# Mutating a minibinder against a HigA family antidote protein

The target is an addiction module antidote protein of the HigA family, from Bradyrhizobium.

Target sequence: MTERRPTSPGEVLREEFLTPCVITQEELAEAMGVSRFRVNEIVNGKRAITAETAILLSKALGTSAKLWMNLQTAVDLFDAEKKLAGAADAVRCLLPATEMPA

Starting binder sequence: MEKYRVEVDLERLSDDKAKVHISLYDEDSNELVFSTSAEFNIPSKKTGLVIVESDNYFFLIRIEGGRLRAVRVYDLNGRLIPSRDRIIDLR

In silico complex, binder last:
Amino acid sequence: MTERRPTSPGEVLREEFLTPCVITQEELAEAMGVSRFRVNEIVNGKRAITAETAILLSKALGTSAKLWMNLQTAVDLFDAEKKLAGAADAVRCLLPATEMPA
Amino acid sequence: MEKYRVEVDLERLSDDKAKVHISLYDEDSNELVFSTSAEFNIPSKKTGLVIVESDNYFFLIRIEGGRLRAVRVYDLNGRLIPSRDRIIDLR
């Protein structure tokens, strides 16, 4: 598989929901009961999706909340691995693979 | 990058309900990798989005005027899986 960055929840929100369905950030904010500023930050990747936000998005857009949490987790892990680079490979494994007799 | 062929079939169930069948085939082996189906309410507007979530993928299906206009397939890690879009009329 490629090592390209996963599509962020903000990108998925903008590219797959807001733009093609002609939903403004204001309309989404009103539906979610949050400020337009909060929605803008989510779309631009300046605010992480929390569990509460994932629930609000799911109700507004007809998805599961888990969809949004999975997207956020994927990008967070990717970014963290890039930041750690080789430092993570230096971590000593305390529980090497448990083998079952063949 | 994974290579899939996505097959989508739309089946009208009633005036306001339809069922989508989605199959992913490995493009090299032509073996079925994954399939699912979901019922949805036919959008009352000319343009609608049908969201089908599964254990391994989620699918975003755009329908306009009773026609399938696009299918977007993401794995659960947010990676858009390359697939061939096609336009399918409701039967």
């Amino acid at each position: 598989m490629t090592e390209r960055r996963p599509t962020s929840p903000g990108e998925v929100l903008r590219e797959e929901f807001l733009t093609p369905c002609v939903i403004t950030q204001e309309e989404l904010a009103e539906a979610m009961g949050v400020s337009r500023f909060r929605v803008n930050e989510i779309v631009n990747g300046k605010r992480a999706i929390t569990a509460e936000t994932a629930i609000l998005l799911s109700k507004a857009l007809g998805t599961s909340a888990k969809l949004w949490m999975n997207l956020q987790t994927a990008v967070d892990l990717f970014d963290a691995e890039k930041k750690l680079a080789g430092a993570a490979d230096a971590v000593r494994c305390l529980l090497p693979a448990t083998e079952m007799p063949a | 990058m994974e290579k899939y062929r996505v097959e989508v079939d739309l089946e009208r169930l009633s005036d306001d309900k339809a069922k989508v069948h989605i199959s992913l085939y490995d493009e090299d082996s032509n073996e079925l990798v994954f399939s699912t189906s979901a019922e949805f309410n036919i959008p009352s507007k000319k343009t609608g989005l049908v969201i089908v979530e599964s254990d391994n993928y989620f699918f975003l299906i755009r329908i306009e005027g009773g026609r399938l206009r696009a299918v977007r397939v993401y794995d659960l890690n947010g990676r858009l899986i390359p697939s061939r879009d096609r336009i399918i009329d409701l039967r």

Nothing here was measured: structures and outcomes alike are computed predictions.

## Step 1: Asp16→Lys

Should Asp16→Lys be avoided in the binder?

Prediction: Not necessarily; it is about neutral. Neither side chain makes steady contact with the target from this loop, which may be why reversing the charge matters little. The starting design remains the reference, the best design so far, on which each new step is built.

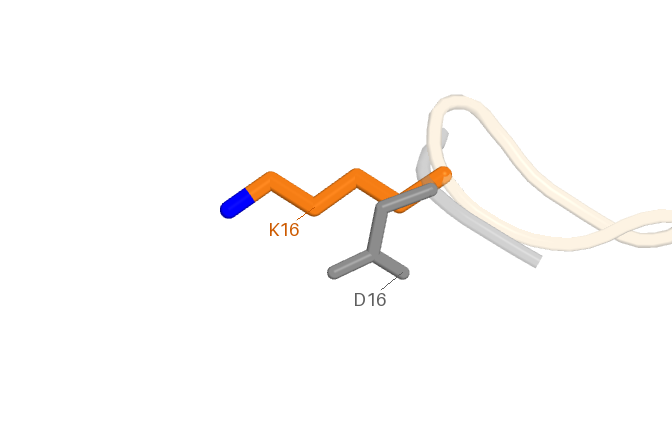
Asp16→Lys, with the old side chain gray and the new one orange; target residues, blue in close-ups, are too distant to appear here. Dashes in these pictures mark polar contacts in a single prediction; the text counts only contacts that most of the models share.

## Step 2: Arg62→Gln, Arg69→Lys and Leu76→Val

What happens to binding when the binder carries Arg62→Gln, Arg69→Lys and Leu76→Val?

Prediction: Binding probably improves. On strand 5, Arg62 rests against target Pro20, whereas glutamine only grazes Pro20 and Glu16. Position 69, on strand 6, has no steady contact either way. In a loop, Leu76 brushes target Asn70, and valine brushes Leu71 too. Binder Asn77 also settles against target Ala74. This step alone cannot assign the credit, and all three mutations enter the reference.

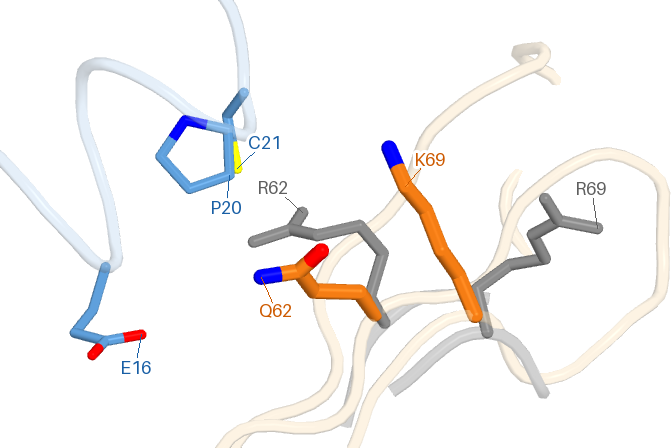
Arg62→Gln and Arg69→Lys, with target Glu16, Pro20 and Cys21.

## Step 3: Arg79→Tyr

Does the Arg79→Tyr variant retain less affinity than the reference?

Prediction: No, it is expected to hold more. This loop arginine lies against target Glu3 and Pro6, forms a salt bridge with Glu3 and hydrogen-bonds to the backbone of Arg4. Tyrosine gives up Glu3, keeps the Arg4 and Pro6 contacts and adds a hydrogen bond to target Thr2. Aromatic rings sit well on proline, which may help outweigh the lost charge pair. Tyr79 is carried forward.

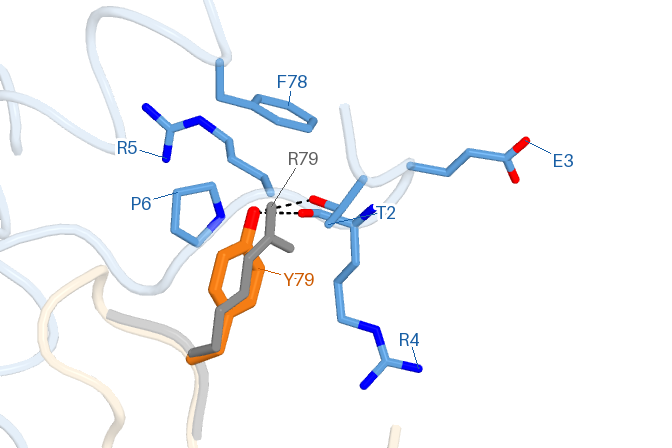
Arg79→Tyr, with target Thr2 through Pro6 and Phe78.

## Step 4: Thr47→Tyr

Does Thr47→Tyr reduce binding?

Prediction: No, it increases modelled binding. Threonine, on strand 4, scarcely reaches target Pro20. The longer tyrosine lies against target Cys21 and Val22, probably covering nonpolar surface that threonine leaves open. Binder Tyr79 also gains contact with target Arg5. Tyr47 joins the reference.

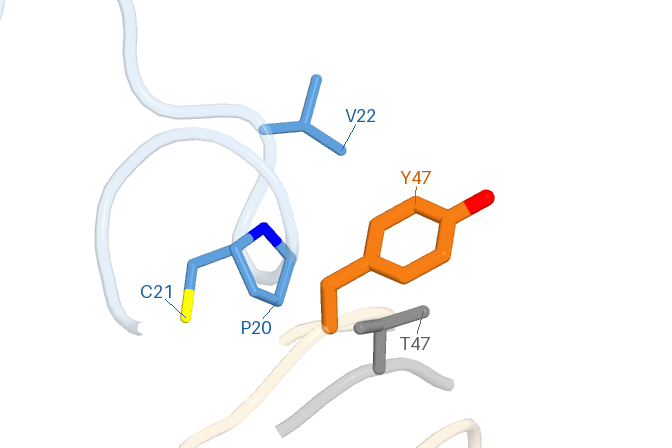
Thr47→Tyr, with target Pro20, Cys21 and Val22.

## Step 5: Asn77→Lys

Does binding survive Asn77→Lys intact?

Prediction: Yes, essentially intact. The loop asparagine rests on target Ala74, while lysine skims Pro6, Leu71 and Ala74. Trading a closer contact for glancing ones brings no evident gain, so Asn77 stays.

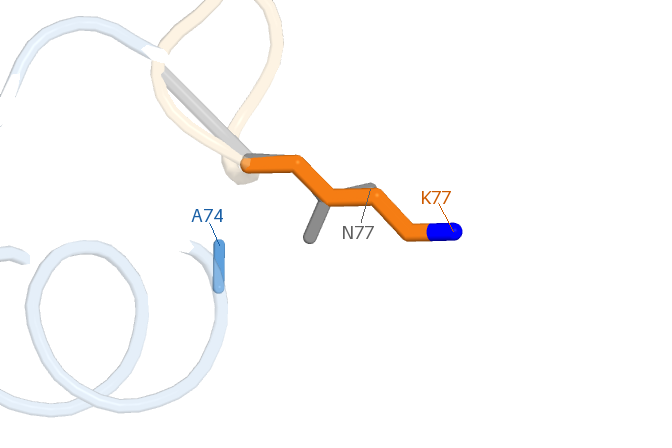
Asn77→Lys, with target Ala74.

## Step 6: Met1→Ser

Should Met1→Ser be avoided?

Prediction: Not necessarily; computed binding hardly moves. The binder's first residue has no steady target contact in either form. The reference is unchanged.

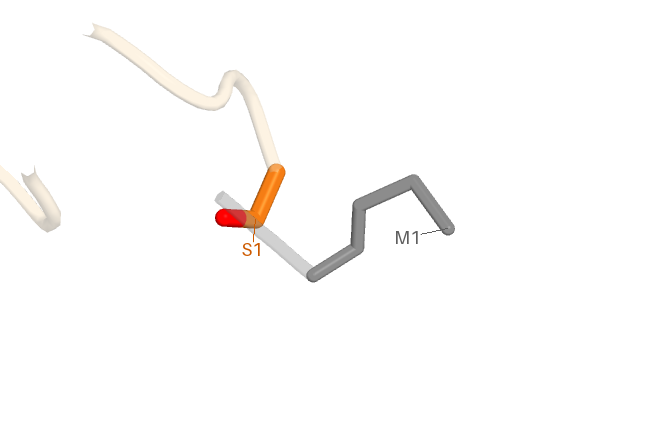
Met1→Ser, with the old binder overlaid on the new pose and no target residue near enough to draw.

## Step 7: Asn77→Asp

What happens to binding when the binder carries Asn77→Asp?

Prediction: It probably stays level. Aspartate has nearly the shape of asparagine and keeps the contact with target Ala74. Since lysine is also tolerated, charge seems unimportant at this loop position. The reference keeps Asn77.

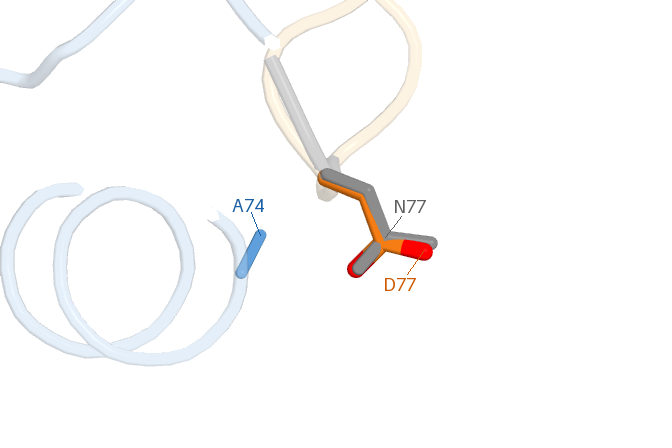
Asn77→Asp, with target Ala74.

## Step 8: Gly48→Tyr, Leu49→Ala and Asn77→Asp

Does the variant with Gly48→Tyr, Leu49→Ala and Asn77→Asp retain less affinity than the reference?

Prediction: Yes, it is expected to retain less. On strand 4, Leu49 nestles against target Phe17 and Cys21, but alanine only grazes Glu16 and Cys21. Position 48 just reaches Cys21 with either residue, and Asp77 sits more loosely on target Ala74. Lost hydrophobic contact at position 49 is a plausible cause, though this step does not isolate it. None of the mutations is kept.

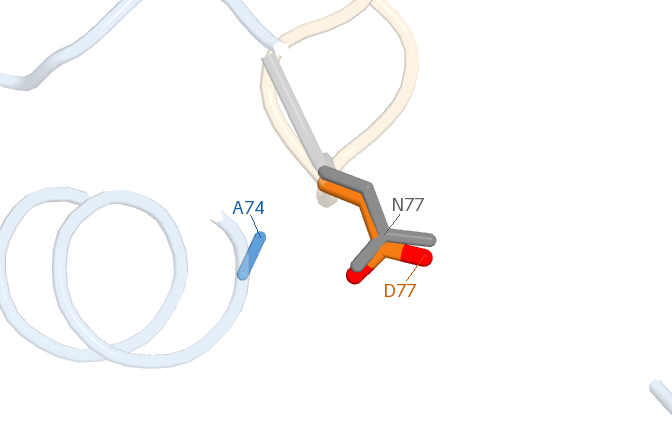
Asn77→Asp within the combined variant, with target Ala74.

## Step 9: Ile51→Val, Phe58→Asn and Leu60→Phe

Do Ile51→Val, Phe58→Asn and Leu60→Phe together reduce binding?

Prediction: No, modelled binding holds. On strand 4, valine preserves isoleucine's contacts with target Phe17 and Thr63. On strand 5, Phe58 leans on target Leu67 and Leu71, while asparagine merely brushes Leu67. Phe60 keeps leucine's contacts with target Glu16 and Phe17 and adds Val12. Gains and losses may cancel, or each may be small. The reference stands.

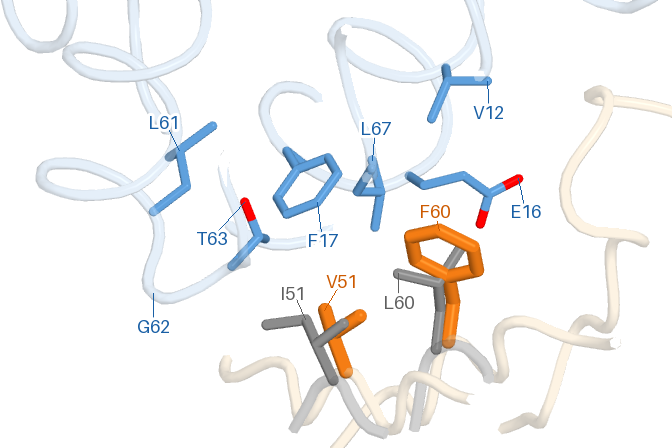
Ile51→Val and Leu60→Phe, with target residues including Val12, Glu16, Phe17 and Thr63.

## Step 10: Leu49→Ala

Does binding survive Leu49→Ala on its own?

Prediction: Not intact; it weakens. Alanine loses target Phe17 and hardly reaches Cys21, suggesting that this patch needs a larger hydrophobic side chain to cover it. This mutation alone could account for the decline in step 8. Leu49 stays.

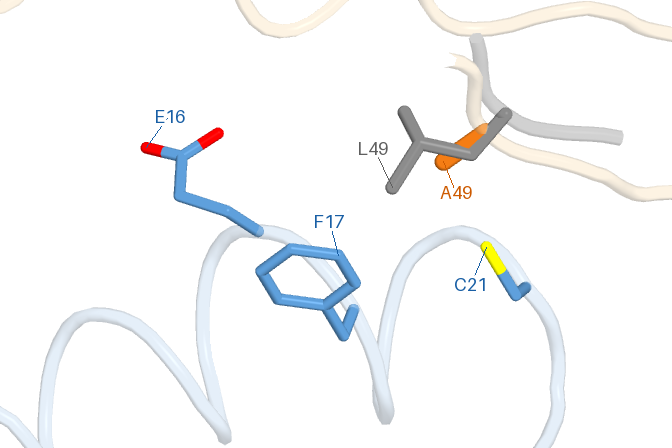
Leu49→Ala, with target Glu16, Phe17 and Cys21.

## Step 11: Val76→Leu

Should Val76→Leu be avoided?

Prediction: Yes, computed binding drops. Restoring the original leucine keeps a faint contact with target Asn70 but loses the one with Leu71, and binder Asn77 slips off target Ala74. These changes are small, so the reason is uncertain, but compact, branched valine may seat the loop better. The reversal suggests that Val76 contributes to the gain in step 2, and valine is retained.

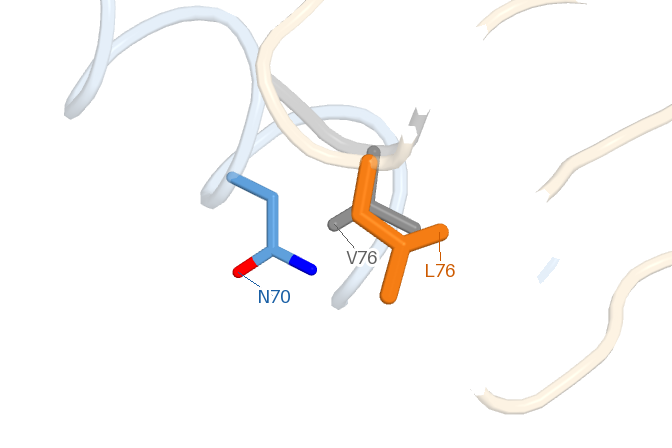
Val76→Leu, with target Asn70.

## Step 12: Gly78→Tyr

What happens to binding when the binder carries Gly78→Tyr?

Prediction: Binding probably deteriorates sharply. The backbone of this loop glycine hydrogen-bonds to target Thr7. Tyrosine preserves that bonding, adds a hydrogen bond to target Asn70 and presses against Asn70, Leu71 and Ala74. Elsewhere, packing is lost between binder Glu53 and target Ser64, and between binder Asn77 and target Ala74.

The contacts do not readily explain so large a drop. The loop may need glycine's small size or its unusual backbone freedom. Gly78 stays.

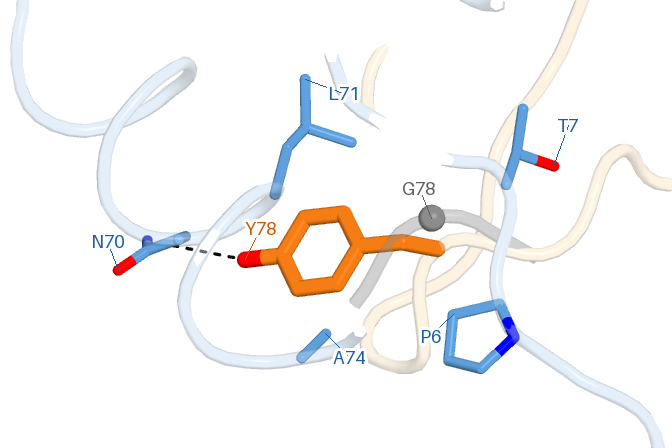
Gly78→Tyr, with target Pro6, Thr7, Asn70, Leu71 and Ala74.

## Step 13: Tyr57→Phe, Phe58→Asn and Asp75→Thr

Does the variant with Tyr57→Phe, Phe58→Asn and Asp75→Thr retain less affinity than the reference?

Prediction: No, it is expected to retain about the same. Positions 57 and 75, on strands 5 and 6, make no steady target contact before or after. Asn58 again gives up target Leu71 and most of Leu67, this time without Phe60 to compensate, so the ring at position 58 appears dispensable. The reference is unchanged.

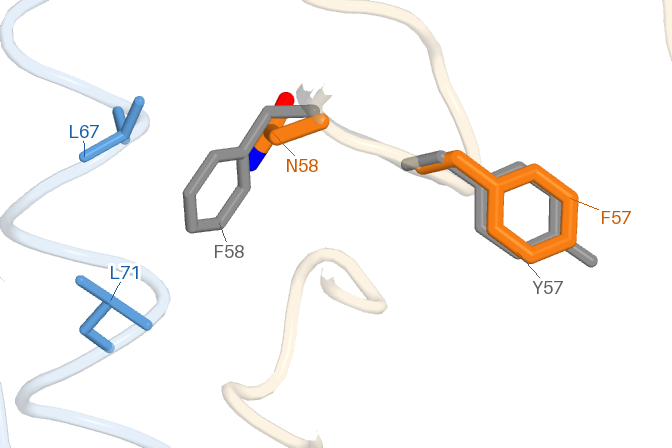
Phe58→Asn and Tyr57→Phe, with target Leu67 and Leu71.

## Step 14: Ser35→Glu, Phe58→Asn and Leu60→Phe

Do Ser35→Glu, Phe58→Asn and Leu60→Phe together reduce binding?

Prediction: No, it holds in the model. Position 35, on strand 3, has no steady contact in either form. Asn58 only skims target Leu67, and Phe60 meets target Glu16 and Phe17 as leucine does. Binder Ile51 loses target Thr63 without an evident net cost. Nothing is carried forward.

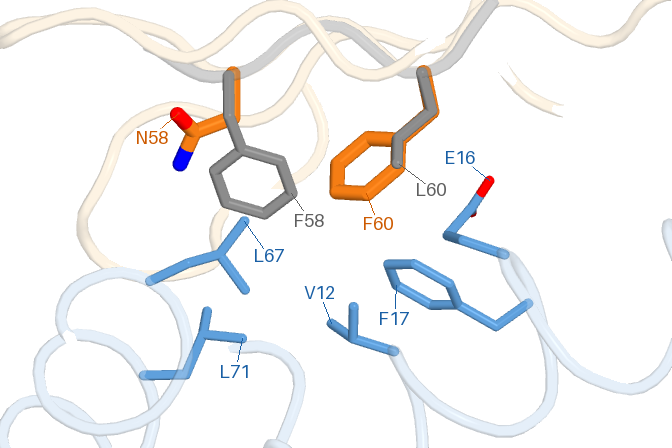
Leu60→Phe and Phe58→Asn, with target Val12, Glu16, Phe17, Leu67 and Leu71.

## Step 15: Tyr74→Ile

Does binding survive Tyr74→Ile intact?

Prediction: No, it weakens greatly. From strand 6, Tyr74 fits against target Thr7, Val12 and Glu16 and hydrogen-bonds to Glu16. Isoleucine, shorter and without a hydroxyl, meets only target Val12 and Leu71. Binder Leu49, Glu53 and Phe58 also lose contacts, suggesting that the tyrosine helps seat the whole sheet. Tyr74 stays.

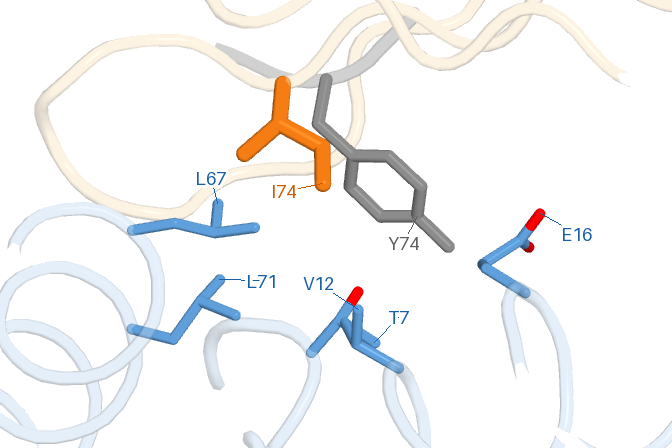
Tyr74→Ile, with target Thr7, Val12, Glu16, Leu67 and Leu71.

## Step 16: Glu53→Met, Leu60→Met and Tyr79→Gln

Should the combination of Glu53→Met, Leu60→Met and Tyr79→Gln be avoided?

Prediction: Yes, expected binding falls steeply. The variant cannot be placed reliably on the target, so its contacts are unknown. In the reference, Glu53 on strand 4 hydrogen-bonds to the side chain and backbone of target Ser64, Leu60 meets target Glu16 and Phe17, and Tyr79 lies along the target's N-terminal loop. Methionine is a poor hydrogen-bond partner and glutamine has no ring, but no single mutation can be blamed. All are discarded.

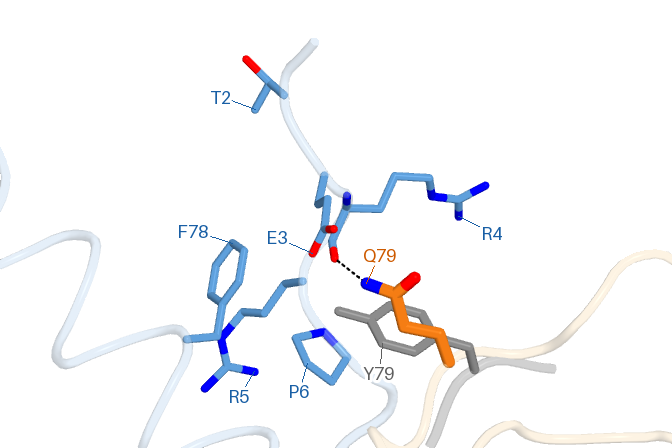
Tyr79→Gln, with target Thr2 through Pro6 and Phe78.

## Step 17: Val76→Glu

What happens to binding when the binder carries Val76→Glu?

Prediction: It probably deteriorates. Like leucine, glutamate brushes target Asn70 but misses Leu71, and binder Asn77 loses its seat on target Ala74. With a nonpolar and a charged replacement both faring worse, shape is a likelier explanation than charge alone. Val76 stays.

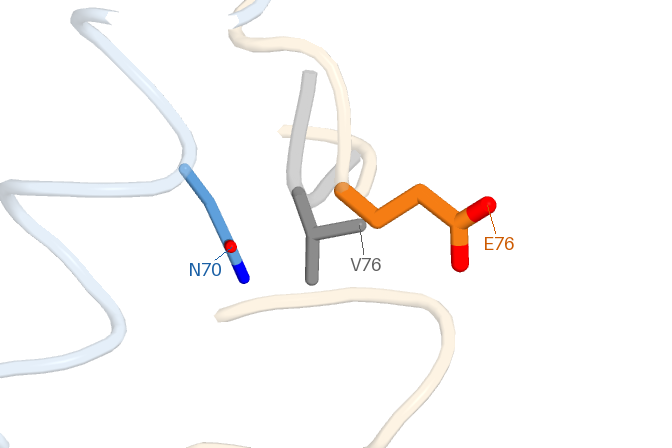
Val76→Glu, with target Asn70.

## Step 18: Ala70→Lys, Asp75→Thr and Asn77→Asp

Does the variant with Ala70→Lys, Asp75→Thr and Asn77→Asp retain less affinity than the reference?

Prediction: No, computed affinity is about the same. Binder positions 70 and 75, on strand 6, have no steady target contact either way. Asp77 only skims target Pro6, Leu71 and Ala74, so close contact with Ala74 again seems optional. The reference stands.

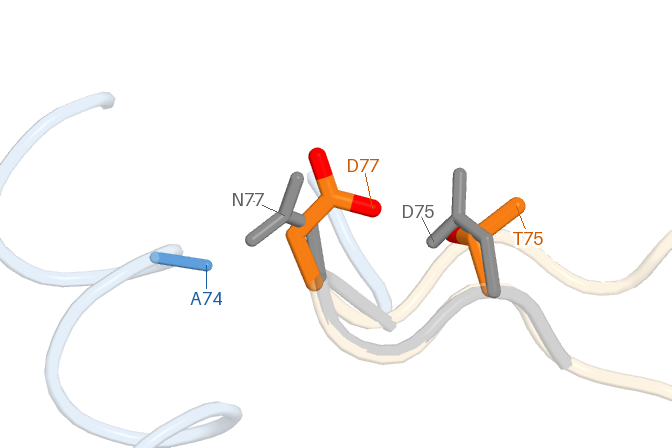
Asn77→Asp and Asp75→Thr, with target Ala74.

## Step 19: Phe58→Val, Arg72→Lys and Gly78→Asn

Do Phe58→Val, Arg72→Lys and Gly78→Asn together reduce binding?

Prediction: Yes, by a large margin. Val58 keeps target Leu67 but loses Leu71, and Lys72 on strand 6 preserves arginine's salt bridge with target Glu16. Asn78 loses the backbone bonding to target Thr7, instead touching Asn70 and Leu71 and hydrogen-bonding to the Asn70 backbone. Binder Tyr79 also loses its hydrogen bond to target Arg4. Step 12 makes the loss of glycine the leading suspect, although it is not isolated here. None of the mutations is kept.

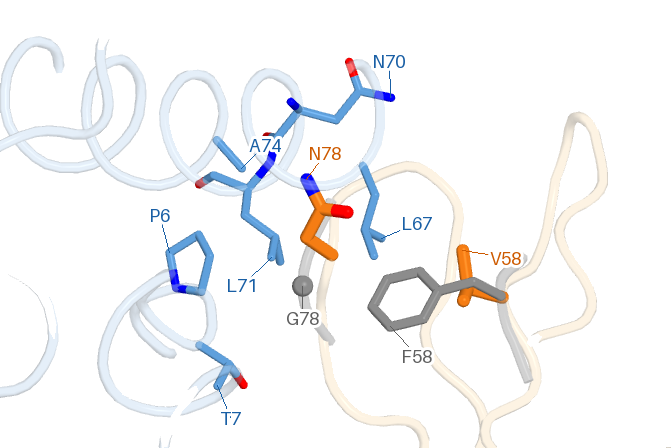
Gly78→Asn and Phe58→Val, with target Pro6, Thr7, Leu67, Asn70, Leu71 and Ala74.

## The final design

The best design is the reference reached in step 4, carrying Thr47→Tyr, Arg62→Gln, Arg69→Lys, Leu76→Val and Arg79→Tyr. It is predicted to bind far better than the start, and its interface is modelled with confidence.

Final binder sequence: MEKYRVEVDLERLSDDKAKVHISLYDEDSNELVFSTSAEFNIPSKKYGLVIVESDNYFFLIQIEGGRLKAVRVYDVNGYLIPSRDRIIDLR

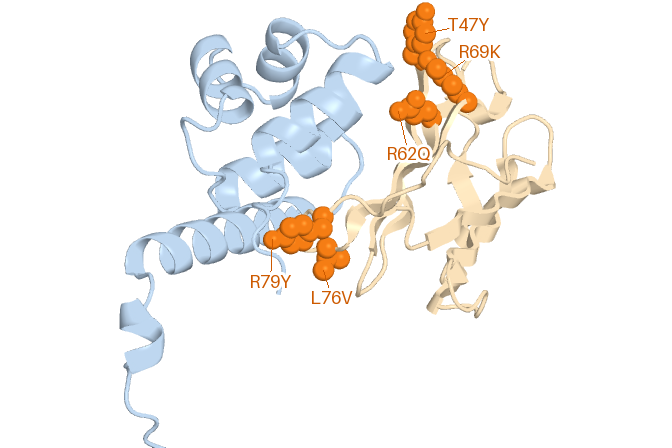
The whole final complex, with the target pale blue, the binder pale orange and side chains that differ from the start as orange spheres.

## What this target wants from a binder

The predictions favor a sheet that covers the target's nonpolar surface, with binder Tyr47 over target Cys21 and Val22, and a sizeable hydrophobic residue such as Leu49 over target Phe17 and Cys21. They strongly favor binder Tyr74, which offers both a ring and a hydrogen bond to target Glu16. In the following loop they favor compact Val76, Gly78 with its backbone bonded to target Thr7, and aromatic Tyr79 along the target's N-terminus.

The favored design also pairs binder Glu53 with target Ser64, sets a positive charge at position 72 against target Glu16, and places hydrophobic residues at 51 and 60 on target Phe17, though none of these is tested alone. Binder position 77 accepts either charge, position 58 tolerates asparagine in the combinations tried, and changes away from the interface show little effect.

The predictions argue against trimming binder Leu49 to alanine, swapping Tyr74 for isoleucine, lengthening Val76, giving Gly78 a side chain, or combining Glu53→Met, Leu60→Met and Tyr79→Gln. As Gly78→Tyr shows, added contacts need not mean better predicted binding.